# Side chains at the interface of a minibinder and aspartate racemase

The target, aspartate racemase from Enterobacterales (possibly a single domain of it): MNDACVRPEWVGVIATQGTLEAGWYQHRLAQQDIEVVVPTEEELTQWFVPGCYAVKRGALKEGGEWLSLQANALFARGAQKLVLACTEVPVALEAVNAPFRHLTFDPAQALAERCSQLWQITR

The starting binder, 92 residues long: SKESIGDIFIDIQVERGNVLAKYLIEAFKFFMSVYKKTKDKKYAIKELKKYKKEVLKEVKEQGNYKFSKDDDKTVSYYTLKLYLNKLIKLLQ

Structure prediction before any mutation:
């Protein structure tokens, strides 16, 4: 009855079609009781793929504009945070200074930070 | 608390054999090897910057920045440069 009062945490995943089909992120997030929002196939074709190609060409701002459209579609469907599960996405979002970057989670950044933590323990 | 979301996603990248994750881990191992031998952080950072230059040259020459449906098998020059710089900054 009052289902609007209780909502699980929702996370959007920006990833390739192959990654989404394999379900790596969906499976691990479900183990944490986190709901997942993913791109549609049309969004991947229209925005994600062109965005990634732009990054590969070095057109970082163009890529950021495409990938921001992808990100905003996930937010519009209820995502509260985004996992940047494609390594080209963070560089593009930085290039356009995307205002939602504080809501993104970047596995490669997390890895670099883990390395720093291990270094702090060692030195 | 228990394993963080960051640790979970790092594990996914390692399990998939993500190329960027491999470059970052190897760069870190190189830095640590130099530091453990010399106990000289500034020298190890200098060597890591040299290592970065060689790795970026290799990636650019091989054309390993082509896009594919399996993004884990490639990394663009621009992305690799960004994250190697982030790693170096974090180690200083």
């Amino acid at each position: 009855m009052n289902d609007a009062c209780v909502r699980p945490e929702w996370v959007g995943v920006i990833a390739t079609q192959g990654t989404l089909e394999a379900g790596w992120y969906q499976h691990r997030l479900a183990q944490q009781d986190i709901e997942v929002v993913v791109p549609t196939e049309e969004e991947l074709t229209q925005w994600f793929v062109p965005g990634c190609y732009a990054v590969k060409r070095g057109a970082l701002k163009e890529g950021g504009e495409w990938l921001s459209l992808q990100a905003n579609a996930l937010f519009a469907r209820g995502a509260q945070k985004l996992v940047l599960a494609c390594t080209e996405v963070p560089v593009a979002l930085e290039a356009v200074n995307a205002p939602f970057r504080h809501l993104t989670f970047d596995p490669a950044q997390a890895l670099a930070e883990r390395c720093s933590q291990l270094w702090q323990i060692t030195r | 608390s228990k394993e963080s979301i960051g640790d979970i996603f790092i594990d996914i990248q390692v399990e998939r054999g993500n190329v960027l994750a491999k470059y970052l881990i190897e760069a870190f191992k190189f830095f640590m090897s130099v530091y453990k031998k010399t106990k000289d952080k500034k020298y190890a950072i200098k060597e890591l910057k040299k290592y970065k230059k060689e790795v970026l040259k290799e990636v650019k020459e091989q054309g390993n920045y082509k896009f594919s449906k399996d993004d884990d098998k490639t990394v663009s020059y621009y992305t690799l440069k960004l994250y190697l710089n982030k790693l170096i900054k974090l180690l200083q």

The site was largely helical. The binder's first helix lay against target Trp24, Tyr25, Leu29 and Phe105, and its second followed the target helix running from Leu111 to Trp119. A long loop and the fourth helix reached target Lys56, Thr87, Glu88 and their surroundings. All structures and outcomes here were predicted by a model, and none was tested experimentally.

Each candidate was compared with the parent, the best design up to that point. Residues belong to the binder unless identified as the target's.

## The first two helices and the long loop

The first candidate combined Ile5→Phe, Ala21→Trp and Phe31→Tyr, and by the model it was far less likely to bind. Ile5 had rested on target Phe105, while the phenylalanine also reached target Pro8, Val11 and Ile34. Trp21 packed against target Leu111, which alanine had only grazed, and Tyr31 stayed on target Trp119. Elsewhere, Leu20 left target Ala108 and Asp71 lost its hydrogen bonds to target Thr87. The added bulk may have shifted the binder, though no single substitution could be blamed.

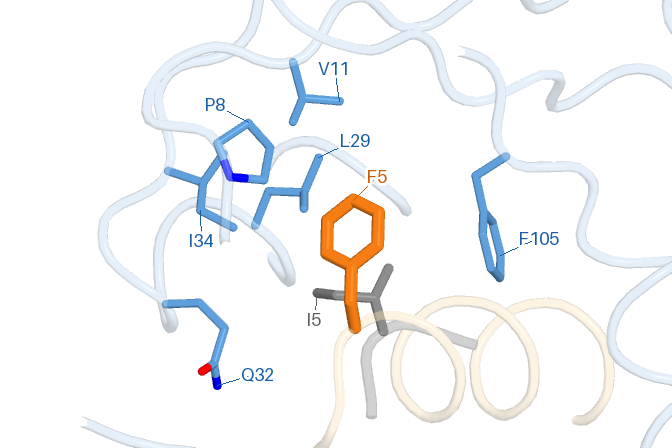
Ile5→Phe near target Pro8, Val11, Ile34 and Phe105, with the old side chain in gray, the new one in orange and target residues in blue. These views use one predicted model apiece and draw its polar contacts as dashes; the text counts only contacts that most of the models share.

Arg16→Lys, Phe28→Tyr and Ser76→Tyr together also left the design much less likely to bind in the prediction. In the parent, Arg16 hydrogen-bonded to target Thr19, Phe28 nestled among target Cys115, Leu118 and Trp119, and Ser76 hydrogen-bonded to target Glu88. The model could not place this candidate reliably, so its contacts were unknown. A hydroxyl in a nonpolar patch or a large ring in a serine's space might each have been disruptive.

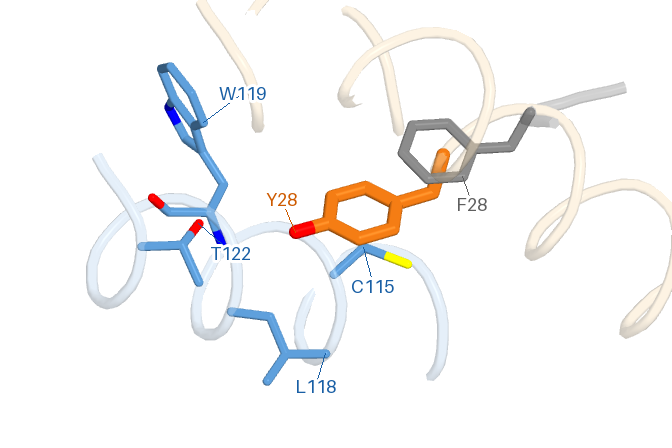
Phe28→Tyr with target Cys115, Leu118, Trp119 and Thr122.

## Around target Thr87 and Glu88

With Thr79→Val alone, the predicted likelihood of binding was about the same. Valine resembles threonine in shape but has no hydroxyl, so it gave up the hydrogen bond to target Glu88 and packed against target Thr87, Glu88 and Val91. Ser76 and Asp71 each lost a hydrogen bond too. The extra nonpolar contact may have compensated.

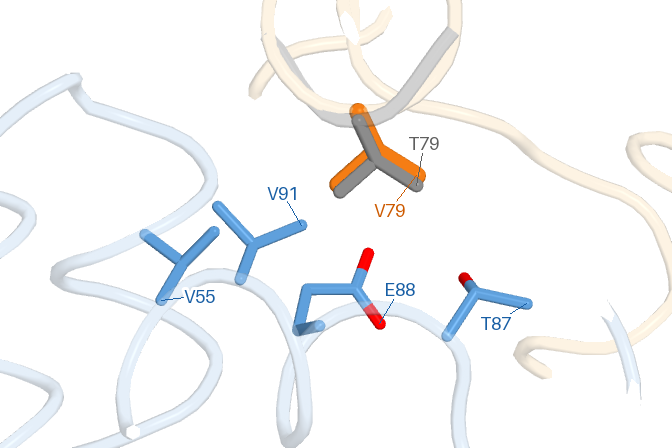
Thr79→Val beside target Thr87, Glu88 and Val91.

Thr79→Asn likewise made the design neither more nor less likely to bind, by the model. The amide hydrogen-bonded to target Thr87 instead of Glu88, and Asp71 lost its own bonds to that threonine. Since both polar and nonpolar replacements were tolerated, the bond from position 79 to target Glu88 appeared dispensable. Thr79 stayed in the parent.

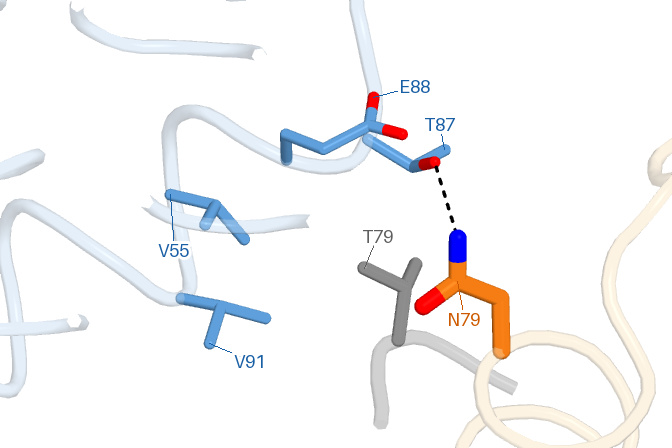
Thr79→Asn beside target Thr87, Glu88 and Val91.

## Contacts with target Trp24, Trp119 and Tyr53

Arg16→Gln gave a candidate that the model judged more likely to bind, and it became the parent. Glutamine kept the hydrogen bond to target Thr19 and the packing on target Trp24, though it no longer packed on the threonine. Glu15 also settled against target Trp24 and Tyr65 against target Lys56, while Asp71 lost its bonds to target Thr87. A shorter, neutral side chain may have served this spot more economically, but the contacts did not clearly explain the gain.

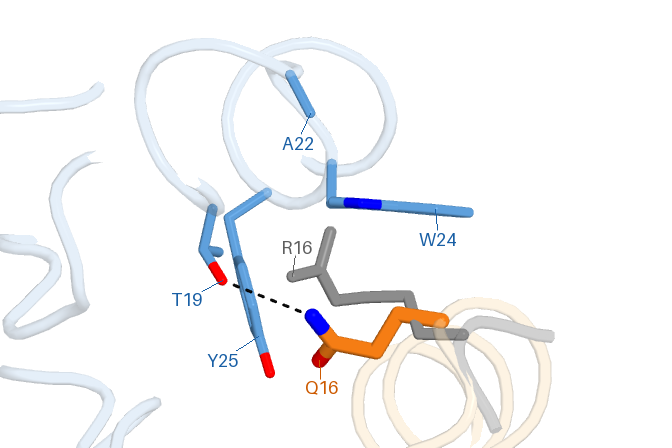
Arg16→Gln among target Thr19, Ala22, Trp24 and Tyr25.

Met32→Leu left the modelled chance of binding essentially unchanged. Methionine had spanned target Trp119 and Thr122, whereas the shorter, branched leucine met only the tryptophan. This suggested that reaching the threonine added little.

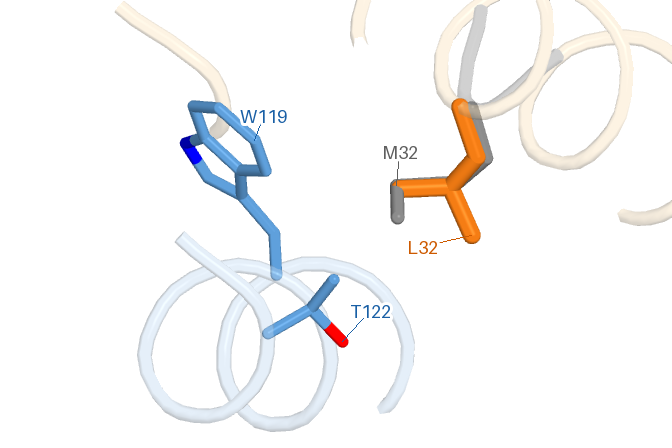
Met32→Leu next to target Trp119 and Thr122.

The loop substitution Phe67→Leu was similarly neutral in the prediction. The ring had touched target Tyr53 and Lys56, and leucine retained only the tyrosine. A smaller hydrophobic group seemed sufficient there. Neither leucine substitution was carried forward.

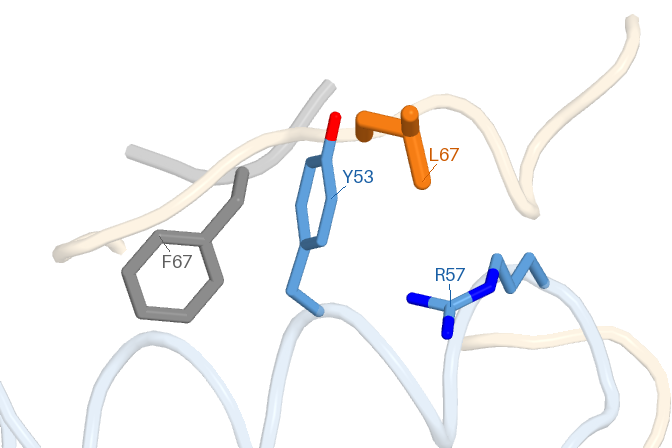
Phe67→Leu near target Tyr53 and Arg57, with the old binder superimposed on the new pose.

## The surface around target Pro107 and Ala108

A candidate carrying Gln16→Arg, Leu82→Phe and Tyr83→Asn was, by the model, about as likely to bind as its parent. Arginine made the same contacts as glutamine, and Phe82 extended from target Val91 to target Pro90 and Glu94. Tyr83 had covered target Pro90, Asp106, Ala108 and Gln109 and hydrogen-bonded to the aspartate, but asparagine only skimmed that surface. Gains may have offset losses, so the result did not show that the tyrosine was expendable.

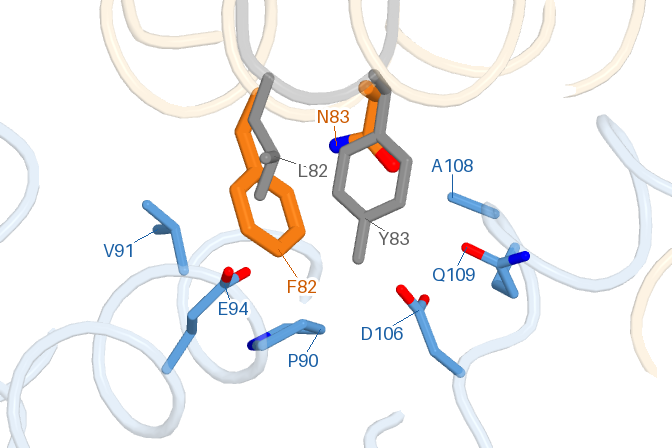
Tyr83→Asn and Leu82→Phe with target Pro90, Val91, Glu94, Asp106, Ala108 and Gln109.

The combination of Gln13→Trp, Asp71→Ser and Thr74→Gln came out less likely to bind, according to the model. Tryptophan preserved the hydrogen bond to target Tyr25 and spread from target Pro107 onto Thr87 and Ala108. Position 71 made little contact either way, but Gln74 lost the threonine's hydrogen bond to target Lys56. Gln16 also lost its bond to target Thr19, and Ser76 its backbone bond to target Glu88. These polar losses may have outweighed the new packing, although their source could not be isolated.

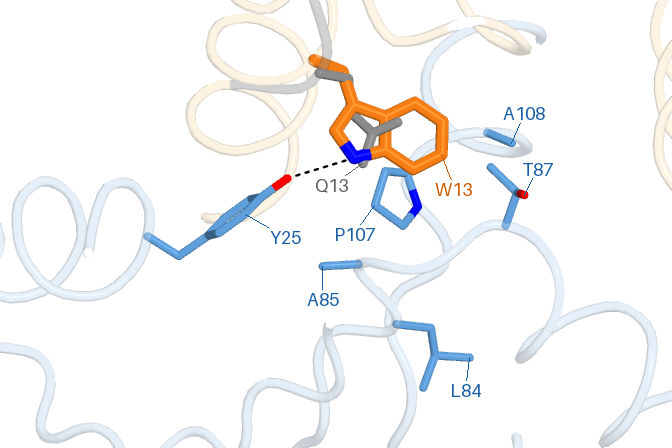
Gln13→Trp amid target Tyr25, Thr87, Pro107 and Ala108.

## The hydrophobic patches near target Phe105 and Leu111

Ile5→Met, Phe9→Tyr and Tyr65→Leu produced no real change in the predicted likelihood of binding. Met5 moved from target Phe105 to target Arg7 and Ile34, and Leu65 loosened the contact with target Lys56. Tyr9 held the same partners as phenylalanine: target Tyr25, Leu29, Val83, Phe105 and Pro107. That pocket apparently had room for a hydroxyl.

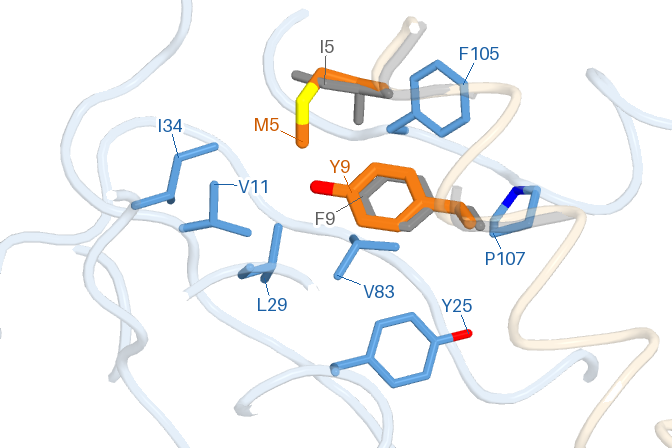
Phe9→Tyr and Ile5→Met with target Tyr25, Leu29, Ile34, Val83, Phe105 and Pro107.

By the model, Leu20→Asn, Ile25→Val and Phe28→His made binding far less likely. Leu20 had packed on target Thr87 and Ala108, whereas asparagine offered only a hydrogen bond to the threonine. Val25 scarcely reached target Leu111, on which isoleucine had rested. His28 hydrogen-bonded to the backbone of target Cys115 but no longer covered target Leu118 or Trp119. Ser76 also lost its bonds to target Glu88. All three substitutions reduced hydrophobic contact, and the new hydrogen bonds probably could not repay that loss.

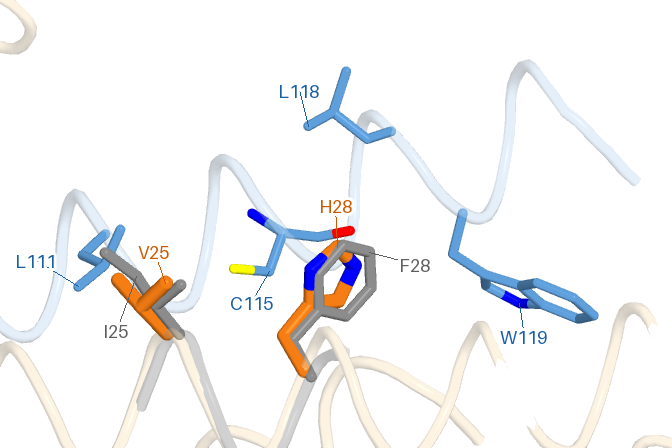
Phe28→His and Ile25→Val along target Leu111, Cys115, Leu118 and Trp119.

Lys2→Val had no appreciable effect on the modelled chance of binding. Neither side chain kept steady contact with the target, so the added hydrophobic surface presumably had nothing to bury itself against.

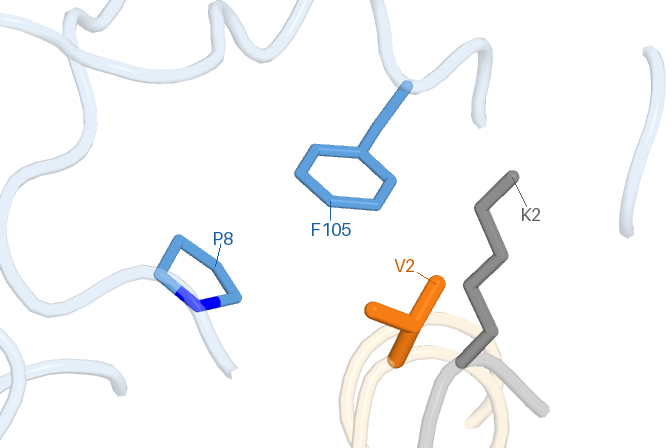
Lys2→Val in the vicinity of target Pro8 and Phe105.

The candidate with Phe9→Leu, Gln13→Phe and Glu26→Asp was predicted to be about as likely to bind as the parent. Leu9 kept most of the ring's partners, losing target Pro107 and gaining target Met1. Phe13 traded the hydrogen bond to target Tyr25 for broader packing on target Thr87, Pro107, Ala108 and Leu111. Position 26 stayed away from the interface. Val14 gained contact with target Leu111 and Glu15 formed a salt bridge with target Arg28, but Tyr65 and Tyr78 lost packing. The changes may have cancelled, and the parent was retained.

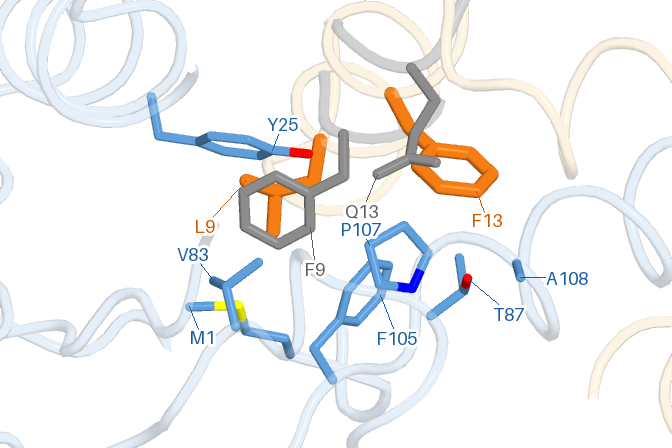
Phe9→Leu and Gln13→Phe with target Tyr25, Val83, Thr87, Phe105, Pro107 and Ala108.

## Charged positions and their neighbors

After Asp70→Asn, the model's estimate of binding hardly moved. Aspartate had brushed target Thr16 and Gly18, and asparagine brushed target Gln17 and Gly18. With so little contact, the charge seemed unimportant.

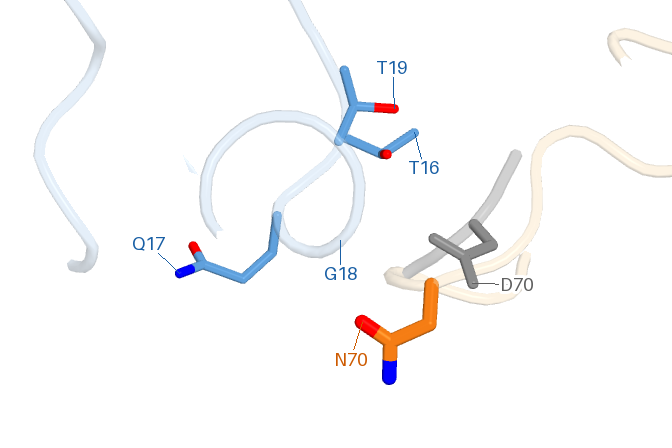
Asp70→Asn near target Thr16, Gln17, Gly18 and Thr19.

Gln13→Phe, Lys41→Glu and Val59→Tyr yielded a design more likely to bind, by the model, and all three passed into the new parent. Phe13 again replaced a hydrogen bond with packing on target Thr87, Pro107, Ala108 and Leu111, and the Val14 contact and Glu15 salt bridge reappeared. Lys41 had sat close to the like-charged target Arg123. Glutamate formed a salt bridge with that arginine while still packing on target Trp119. Position 59 had no steady target contact before or after. Turning repulsion into attraction and covering nonpolar surface were both plausible benefits, but neither was tested alone, and Phe13 had already appeared in a neutral candidate.

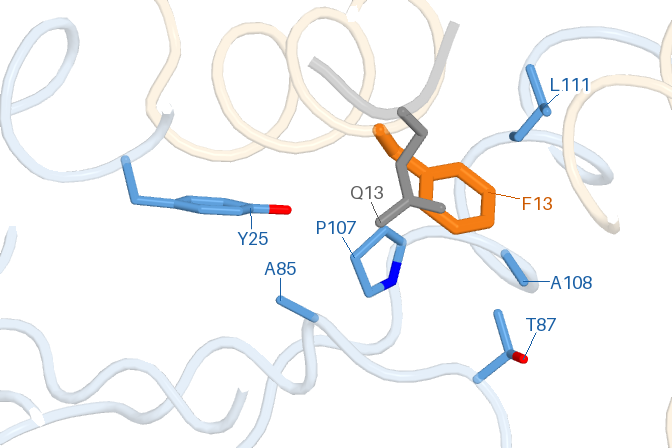
Gln13→Phe among target Tyr25, Thr87, Pro107, Ala108 and Leu111.

Asp71→Pro left the design no more or less likely to bind in the model. Aspartate had only grazed target Thr16 and Lys56, while proline packed on target Thr16, Cys52 and Cys86. The loop seemed to accommodate the rigid ring without profiting from its contacts, and the aspartate was kept.

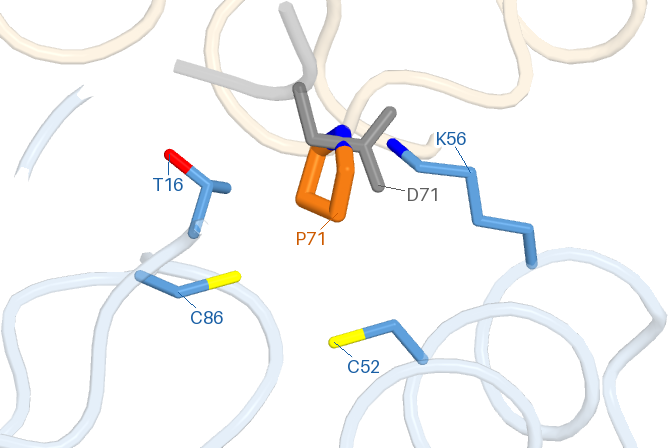
Asp71→Pro with target Thr16, Cys52, Lys56 and Cys86.

The charge reversal Glu15→Lys also left the predicted likelihood of binding about level, and was not adopted. Lysine still packed on target Trp24 but lost the salt bridge to target Arg28. Asp11 switched from target Arg114 to pair with that arginine, which may have softened the loss.

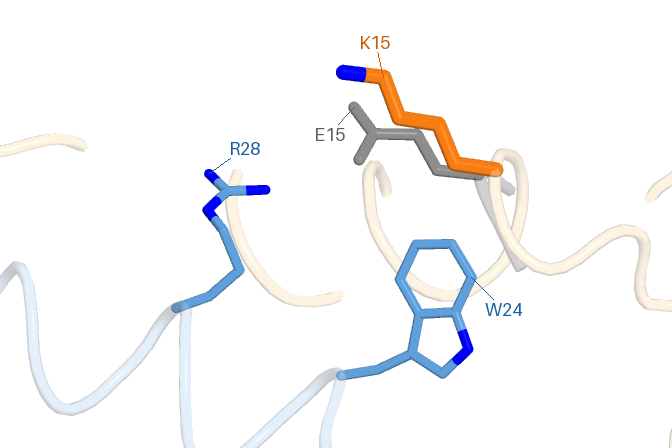
Glu15→Lys beside target Trp24 and Arg28.

## What the target wants from a binder

The best design carried Gln13→Phe, Arg16→Gln, Lys41→Glu and Val59→Tyr. By the model it was more likely to bind than the starting binder, and its interface was predicted with confidence.

Its sequence: SKESIGDIFIDIFVEQGNVLAKYLIEAFKFFMSVYKKTKDEKYAIKELKKYKKEVLKEYKEQGNYKFSKDDDKTVSYYTLKLYLNKLIKLLQ

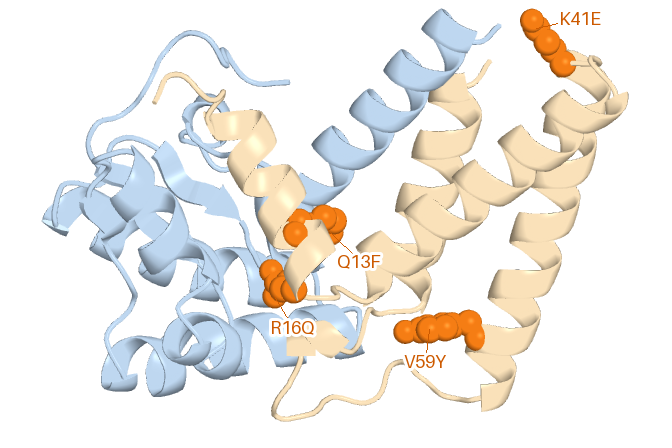
The whole final complex, with the target in pale blue, the binder in pale orange and side chains that differ from the start as orange spheres.

The predictions favored a continuous hydrophobic face on the first two helices. Position 9 filled the pocket by target Tyr25, Leu29 and Phe105, where phenylalanine, tyrosine and leucine all appeared acceptable. Phe13 and Leu20 covered target Thr87 and Ala108, Ile10 and Ile25 met target Leu111, and Phe28, Phe31 and Met32 gathered around target Trp119. On the fourth helix, Tyr83, Leu87, Leu90 and Leu91 extended the packing.

Around that face, the model favored neutral glutamine at 16 beside target Thr19, the only improvement traced to a single substitution. The best design also placed an acid at 41 opposite target Arg123 and kept small hydrogen-bonding residues at 74 and 76 for target Lys56 and Glu88. Positions 2, 15, 32, 67, 70, 71 and 79 tolerated the replacements tried.

The predictions argued against making positions 20, 25 and 28 smaller or more polar together, against enlarging 5, 21 and 31 at once, and against combinations that disturbed the loop's hydrogen bonds at 74 and 76. Each warning came from grouped substitutions, so it applied more firmly to the combination than to any one residue.